# A helical minibinder against a Pisolithus SH3 domain

A tryptophan, flanked by tyrosines and acidic loops, was the landmark of the site studied here on an SH3 domain-containing protein from Pisolithus. The binder was a helical miniprotein of 91 residues. All structures and outcomes below came from computation, and none was checked by experiment.

Target sequence: MADVDESTSLRVRSLYTYEAQRTEDLSFGENIVIEAHPSKSGGDWWYSTTANDGRSGFFPQTYVQVLEPVQATALYSYEGSGPDELSFNEGDVLTIVDRVESDWWRAERDGVVYAVPAAYMEVAEG

Starting binder: NKKLAELEKKLAKQAHTNARIGRYFKDKNISEKQKEELASLRKLFHFYFDTFRKLLKEGNDEEAEKLYEEMQRIYKEYMKVAKEVLKELNQ

Binder helix 1 lay across the target's Tyr76, Tyr78, Trp104, Pro117 and Tyr120 and reached its acidic Asp84 and Glu85. Helix 2 met the target's Ser102, Asp103 and Ala119. Each trial made replacements in the current lead, the best binder so far, and was judged against it.

## Trial 1: Arg20Leu, Lys43Asp, Arg53Met

The calculation disfavored Arg20Leu, Lys43Asp and Arg53Met together. Binder Arg20 had hydrogen-bonded to the target's Tyr78, formed a salt bridge with Glu85 and rested on Trp104. Binder Arg53 had bonded to the backbone of target Ala119, while Lys43 only grazed target Ser102. The variant could not be placed reliably, so its contacts were unknown, but neither leucine nor methionine can supply an arginine's polar bonds.

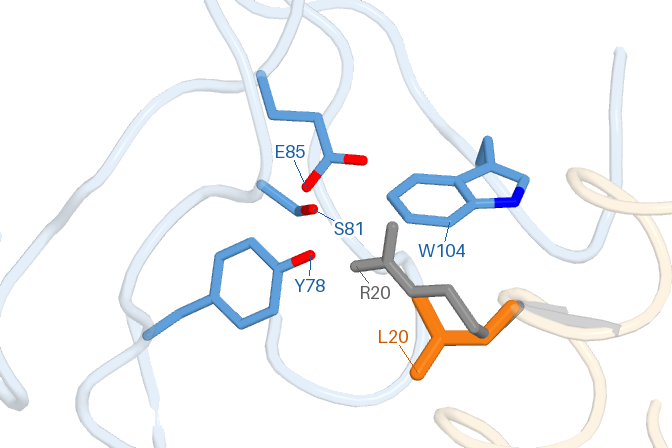
Arg20Leu overlaid on the earlier pose near target Tyr78, Glu85 and Trp104, with the old side chain gray, the new one orange and target residues blue. The close-ups each come from a single predicted structure, whose polar contacts are dashed; the text counts only contacts that most of the models share.

## Trial 2: Lys10Glu

Lys10Glu left the calculation essentially indifferent. Neither side chain at this helix 1 position kept a steady contact with the target, which probably explained why reversing the charge mattered so little. The starting design remained the current lead.

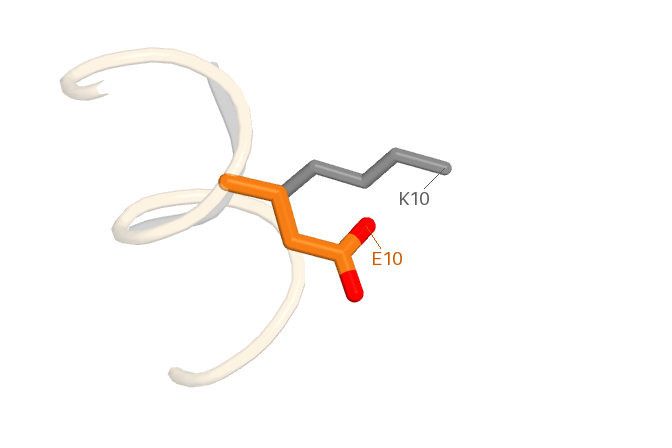
Lys10Glu, with no target residue near enough to be drawn.

## Trial 3: Arg20Lys, His46Leu

Arg20Lys with His46Leu was disfavored, and no dependable pose emerged. Lysine preserved the charge at binder position 20, though with a shorter reach. On helix 2, His46 had touched target Ser102 and hydrogen-bonded to its backbone, a bond that a leucine side chain cannot make. Either replacement could have been responsible.

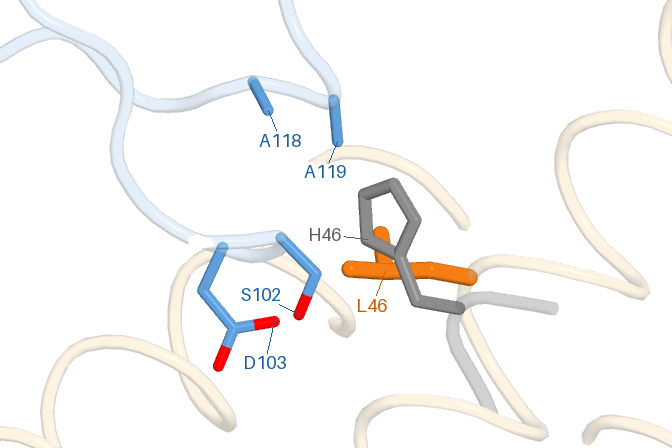
His46Leu beside target Ser102, Asp103 and Ala119.

## Trial 4: His16Ala, Tyr24Glu

The pairing of His16Ala and Tyr24Glu was disfavored by the calculation. Binder His16 had nestled among the target's Tyr78, Trp104, Pro117 and Tyr120, whereas Tyr24 had no lasting target contact. The binding geometry became uncertain. Alanine plausibly left that ring-lined hollow underfilled, although it was not tested alone.

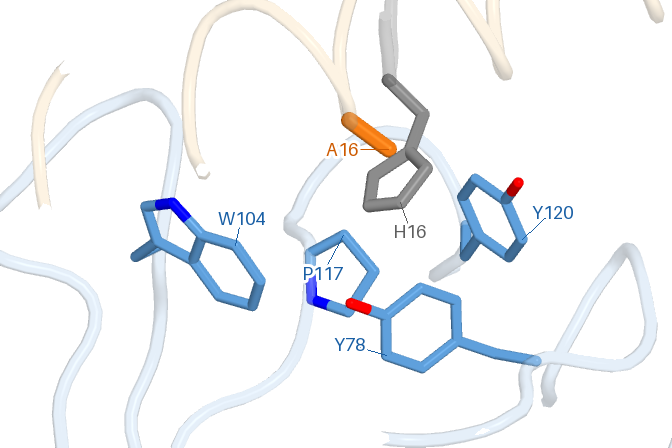
His16Ala among target Tyr78, Trp104, Pro117 and Tyr120.

## Trial 5: Glu8Tyr, Arg53Leu

Glu8Tyr and Arg53Leu gave a disfavored variant with no trustworthy pose. Binder Glu8 had only brushed target Tyr76, while Arg53 had donated a hydrogen bond to the backbone of target Ala119. Losing that donor was a possible cause, but so was the added ring at position 8.

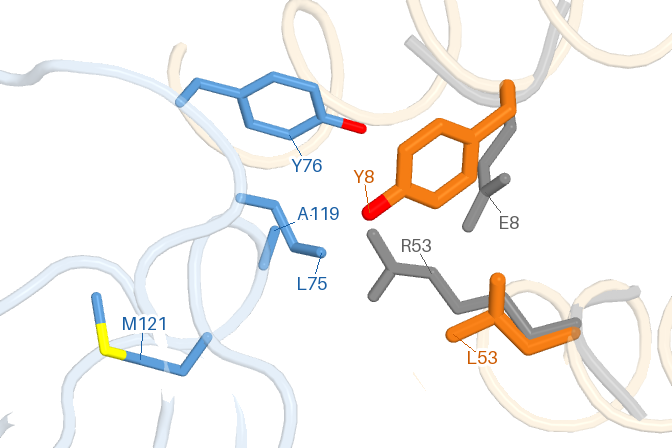
Arg53Leu and Glu8Tyr overlaid on the earlier pose near target Leu75, Tyr76, Ala119 and Met121.

## Trial 6: Arg23Gly

On its own, Arg23Gly was disfavored. Binder Arg23 had lain against target Trp104 and formed salt bridges with Asp84 and Glu85. Glycine offers neither charge nor packing surface and also tends to loosen a helix. Any of these could explain why the complex was no longer modelled with confidence.

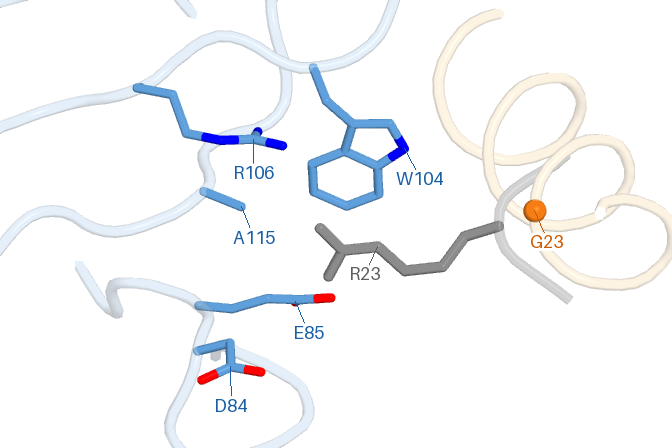
Arg23Gly near target Asp84, Glu85 and Trp104.

## Trial 7: Ala12Phe, Ala15Ser, Arg23Tyr

The calculation disfavored the combination of Ala12Phe, Ala15Ser and Arg23Tyr, leaving its placement unresolved. Binder Ala12 had sat against target Tyr76, where phenylalanine may have been too large, and Ala15 had lightly touched target Ala119. Tyrosine at position 23 supplied bulk but no positive charge for the target's Asp84 and Glu85.

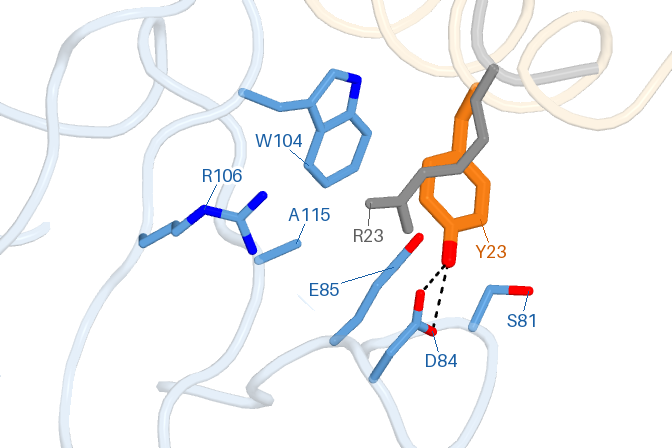
Arg23Tyr near target Asp84, Glu85 and Trp104.

## Trial 8: Arg20Leu

Tested alone, Arg20Leu was disfavored and yielded no reliable pose. This replacement was therefore enough to hurt without its companions from trial 1. Leucine could in principle cover target Trp104, but it could not bond to Tyr78 or Glu85, suggesting that binder position 20 needed a polar tip.

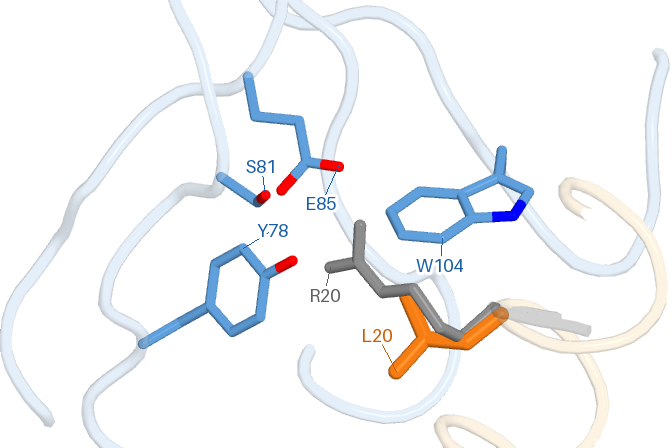
Arg20Leu near target Tyr78, Ser81, Glu85 and Trp104.

## Trial 9: Arg20Leu, Arg42Leu

Arg20Leu combined with Arg42Leu was disfavored, again without a convincing pose. The latter removed the helix 2 charge that had paired with target Asp103. Since Arg20Leu was already harmful alone, the trial revealed little about binder position 42.

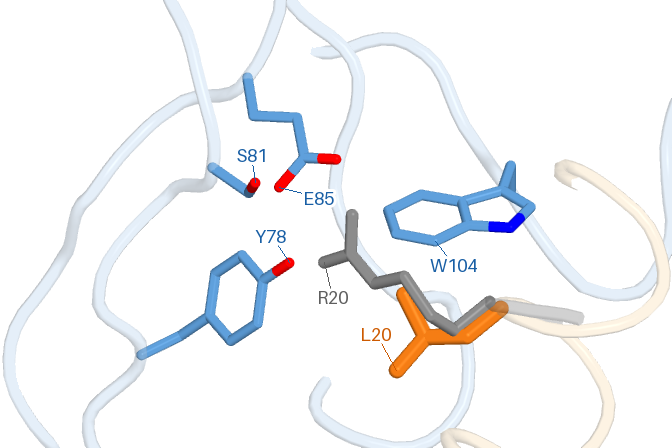
Arg20Leu beside target Tyr78, Glu85 and Trp104.

## Trial 10: Arg23His

For Arg23His, the calculation returned a disfavored outcome and an uncertain arrangement. Histidine is shorter than arginine and mostly uncharged at neutral pH, so it probably could not sustain the salt bridges to target Asp84 and Glu85. With the glycine and tyrosine variants, this pointed to a need for a long, positive side chain.

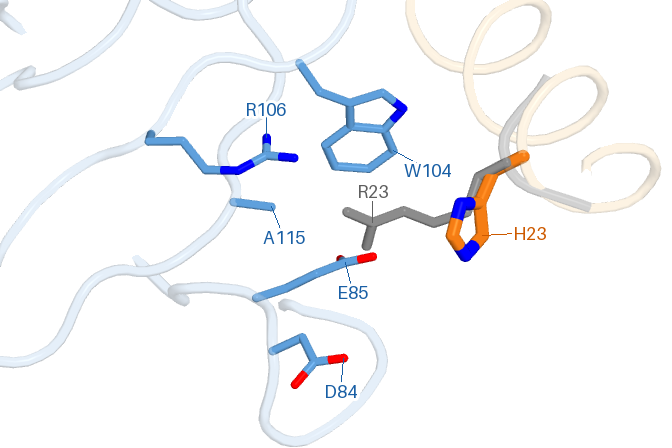
Arg23His near target Asp84, Glu85 and Trp104.

## Trial 11: Ala19Ile, Lys43Gln, Arg53Tyr

Ala19Ile, Lys43Gln and Arg53Tyr were jointly disfavored. Binder Ala19 had fitted against target Asp103 and Trp104, close enough for its backbone to hydrogen-bond to the tryptophan. Branched isoleucine may have prevented that approach. However, the pose was unclear, and the binder had also lost Arg53, which bonded to target Ala119, and Lys43, which skimmed target Ser102.

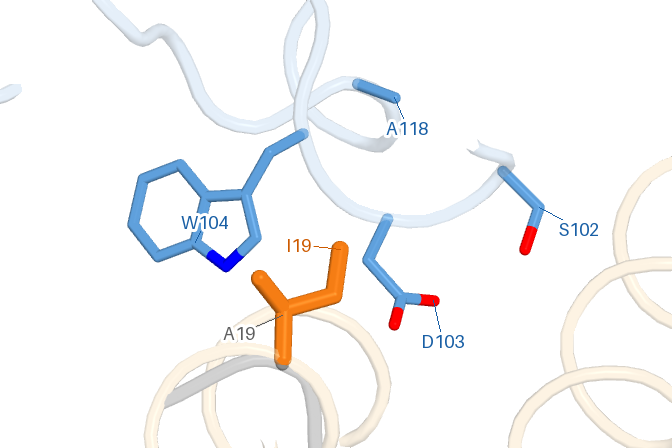
Ala19Ile overlaid on the earlier pose beside target Asp103 and Trp104.

## Trial 12: His16Leu, Arg20Lys

His16Leu with Arg20Lys was favored by the calculation and became the current lead. Binder Leu16 touched the same target residues as histidine had: Tyr78, Trp104, Pro117 and Tyr120. Its nonpolar side chain may have suited those rings better. Binder Lys20 lay against target Tyr78 and Trp104 and hydrogen-bonded to Ser81, giving up arginine's polar bonds to Tyr78 and Glu85.

Neither replacement could be credited alone. Lys20 had also appeared in the disfavored trial 3, so the replacement accompanying it evidently mattered.

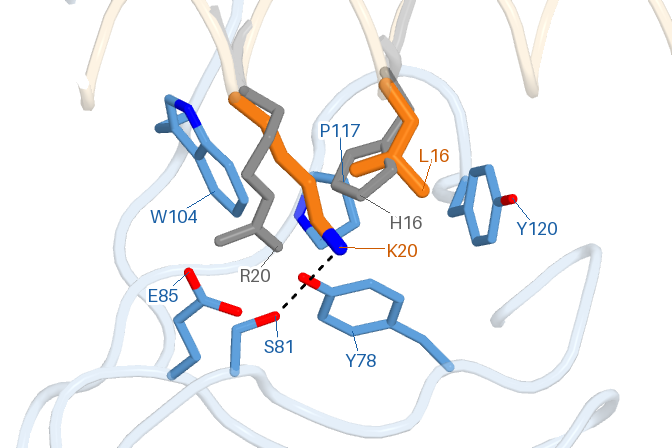
His16Leu and Arg20Lys with target Tyr78, Ser81, Glu85, Trp104, Pro117 and Tyr120.

## Trial 13: Lys9Arg, Leu16Tyr, Arg42Lys

The set Lys9Arg, Leu16Tyr and Arg42Lys was strongly disfavored, and no credible pose was found. The lysine and arginine exchanges kept their charges at binder positions that had contacted target Tyr76 and Asp103, respectively. Tyrosine was the larger chemical change and may have overfilled the hollow that Leu16 occupied.

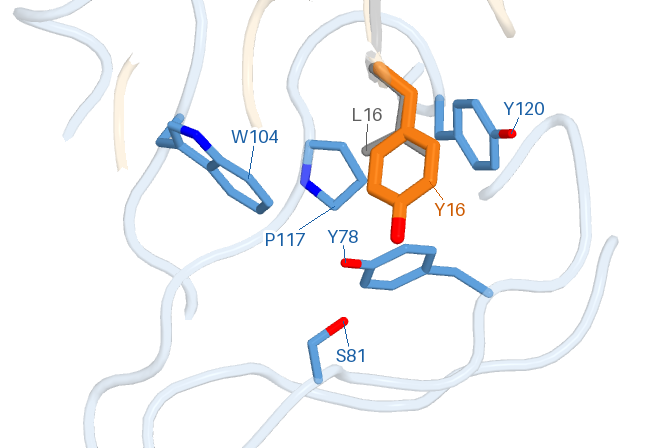
Leu16Tyr overlaid on the earlier pose among target Tyr78, Trp104, Pro117 and Tyr120.

## Trial 14: Ala15Phe, Leu16Tyr

Ala15Phe plus Leu16Tyr was heavily disfavored, with the binder's placement left in doubt. The recurrence of Tyr16 supported the idea of crowding. Yet phenylalanine also added a large ring where binder Ala15 had just reached target Ala119, so either could have obstructed helix 1.

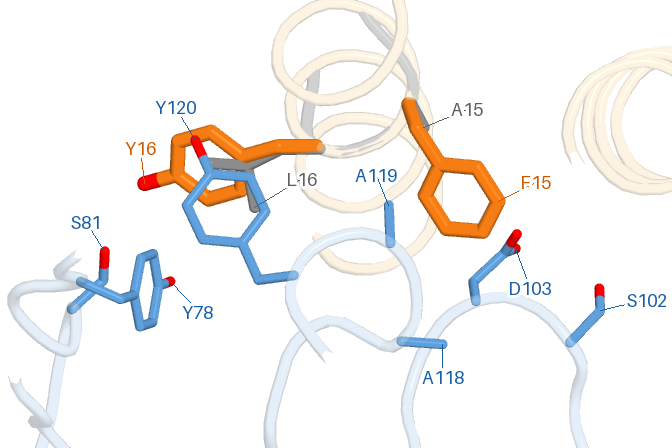
Leu16Tyr and Ala15Phe overlaid on the earlier pose near target Tyr78, Ala119 and Tyr120.

## Trial 15: Lys57Pro

The calculation disfavored Lys57Pro. Binder Lys57 had made glancing contact with target Glu122, and proline made no steady contact at all. Besides removing a positive charge near an acidic residue, proline lacks the backbone hydrogen that helices use for bonding and may have disturbed helix 2.

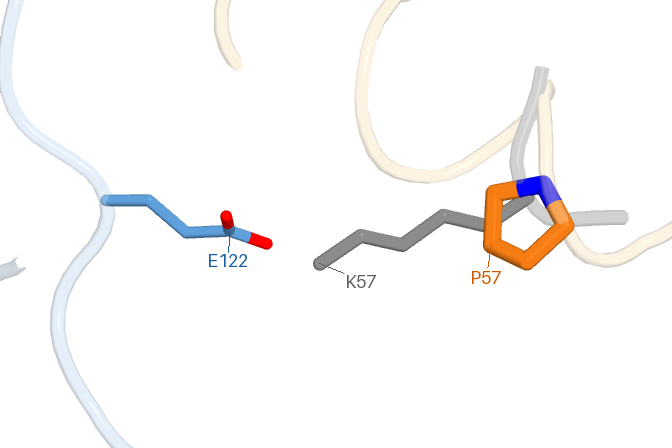
Lys57Pro near target Glu122.

## Trial 16: Ala15Leu, Lys43Tyr

Together, Ala15Leu and Lys43Tyr were disfavored by a wide margin and produced no secure pose. Binder Ala15 and Lys43 had only skimmed target Ala119 and Ser102, respectively, so lost contacts explained little. As in trial 14, added bulk at position 15 may have lacked room, though Tyr43 could not be excluded as the cause.

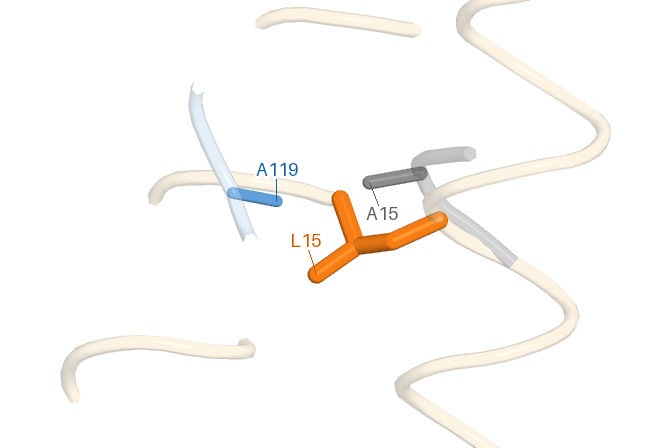
Ala15Leu beside target Ala119.

## Trial 17: Lys13Glu, Phe49Leu

Lys13Glu and Phe49Leu formed a favored pair and were carried into the current lead. Their own contacts hardly changed: binder position 13 still grazed target Tyr120, and position 49 still rested on target Ala119. Elsewhere, binder His46 gained contact with that alanine, and binder Lys57 formed a salt bridge with target Glu122. Helix 2 may have settled differently, but neither replacement was isolated.

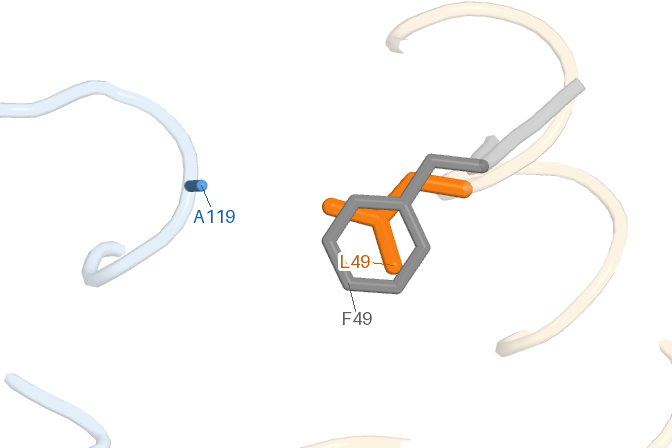
Phe49Leu against target Ala119.

## Trial 18: Arg23Lys

The single replacement Arg23Lys was favored and joined the current lead. Like arginine, lysine formed salt bridges with target Asp84 and Glu85 and lay against Trp104. Nearby, binder Lys20 rested more consistently on target Tyr78, while binder Leu16 lost contact with Trp104. Keeping the charge apparently separated lysine from glycine, tyrosine and histidine, although the contacts did not clearly explain its advantage over arginine.

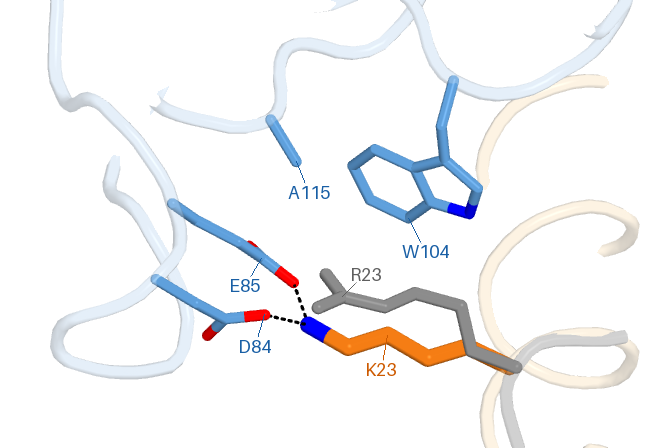
Arg23Lys with target Asp84, Glu85 and Trp104.

## Trial 19: Glu8Lys, Leu49Tyr, Asn90Ala

The calculation favored Glu8Lys, Leu49Tyr and Asn90Ala together, and the current lead took on all three. Binder Tyr49 stayed against target Ala119 and added a hydrogen bond to its backbone. Binder Arg53 released that backbone, bonding instead to the backbone of target Met121 and forming a salt bridge with Glu122. Tyrosine may thus have freed the arginine for new partners.

Binder Lys8 only brushed target Leu75 and Tyr76, and position 90, on helix 3, had no steady target contact before or after. The helix 2 rearrangement was the likeliest explanation, though no variant separated the replacements.

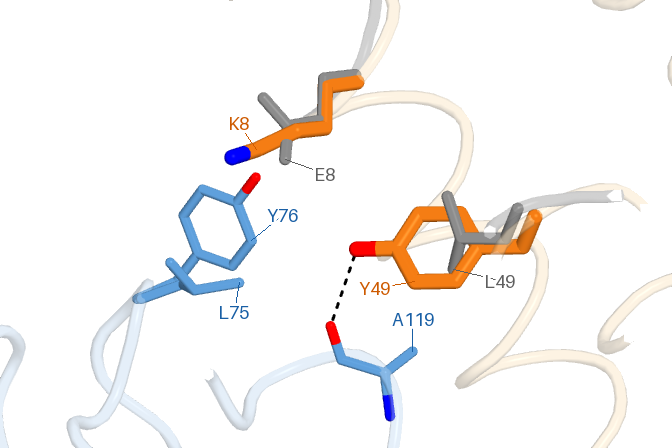
Leu49Tyr and Glu8Lys near target Leu75, Tyr76 and Ala119.

## The final design

The best design overall came from trial 19. It was very strongly favored over the start, and its interface was predicted with confidence. It carried Glu8Lys, Lys13Glu, His16Leu, Arg20Lys, Arg23Lys, Phe49Tyr (by way of leucine) and Asn90Ala.

Final binder: NKKLAELKKKLAEQALTNAKIGKYFKDKNISEKQKEELASLRKLFHFYYDTFRKLLKEGNDEEAEKLYEEMQRIYKEYMKVAKEVLKELAQ

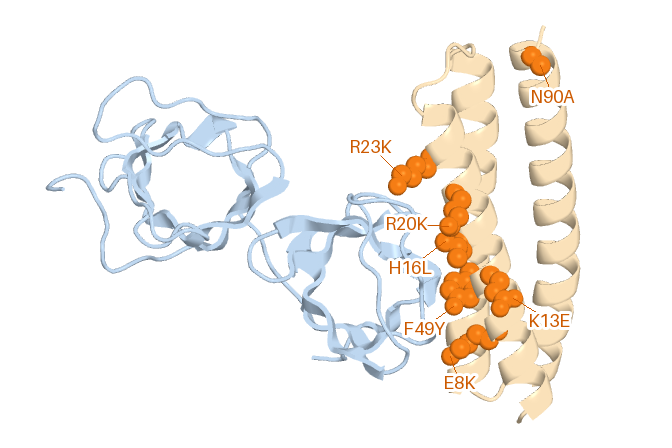
The final complex, with the target pale blue, the binder pale orange and side chains that differ from the start as orange spheres.

## What this target wants from a binder

On helix 1, the predictions favored a medium-sized nonpolar residue, Leu16, against the target's Tyr78, Pro117 and Tyr120. They also favored long, positive side chains beside target Trp104: binder Lys20 reaching Ser81, and binder Lys23 pairing with Asp84 and Glu85. Alanine persisted at binder positions 12, 15 and 19, where the helix ran close to the target, and Lys9 lay on target Tyr76.

On helix 2, the favored design used hydrogen-bond donors and positive charges. Binder Arg42 paired with target Asp103, and binder His46 bonded to target Asp103 and the Ser102 backbone. Binder Tyr49 and Arg53 bonded to the target backbone at Ala119 and Met121, respectively, while binder Arg53 and Lys57 paired with target Glu122.

The clearest things to avoid, each disfavored alone, were leucine at binder position 20, glycine or histidine at 23, and proline at 57. The predictions also argued against bulk at 12, 15 and 19, alanine or tyrosine at 16, and the loss of His46 or Arg53, but those warnings were less certain because each came from combined replacements.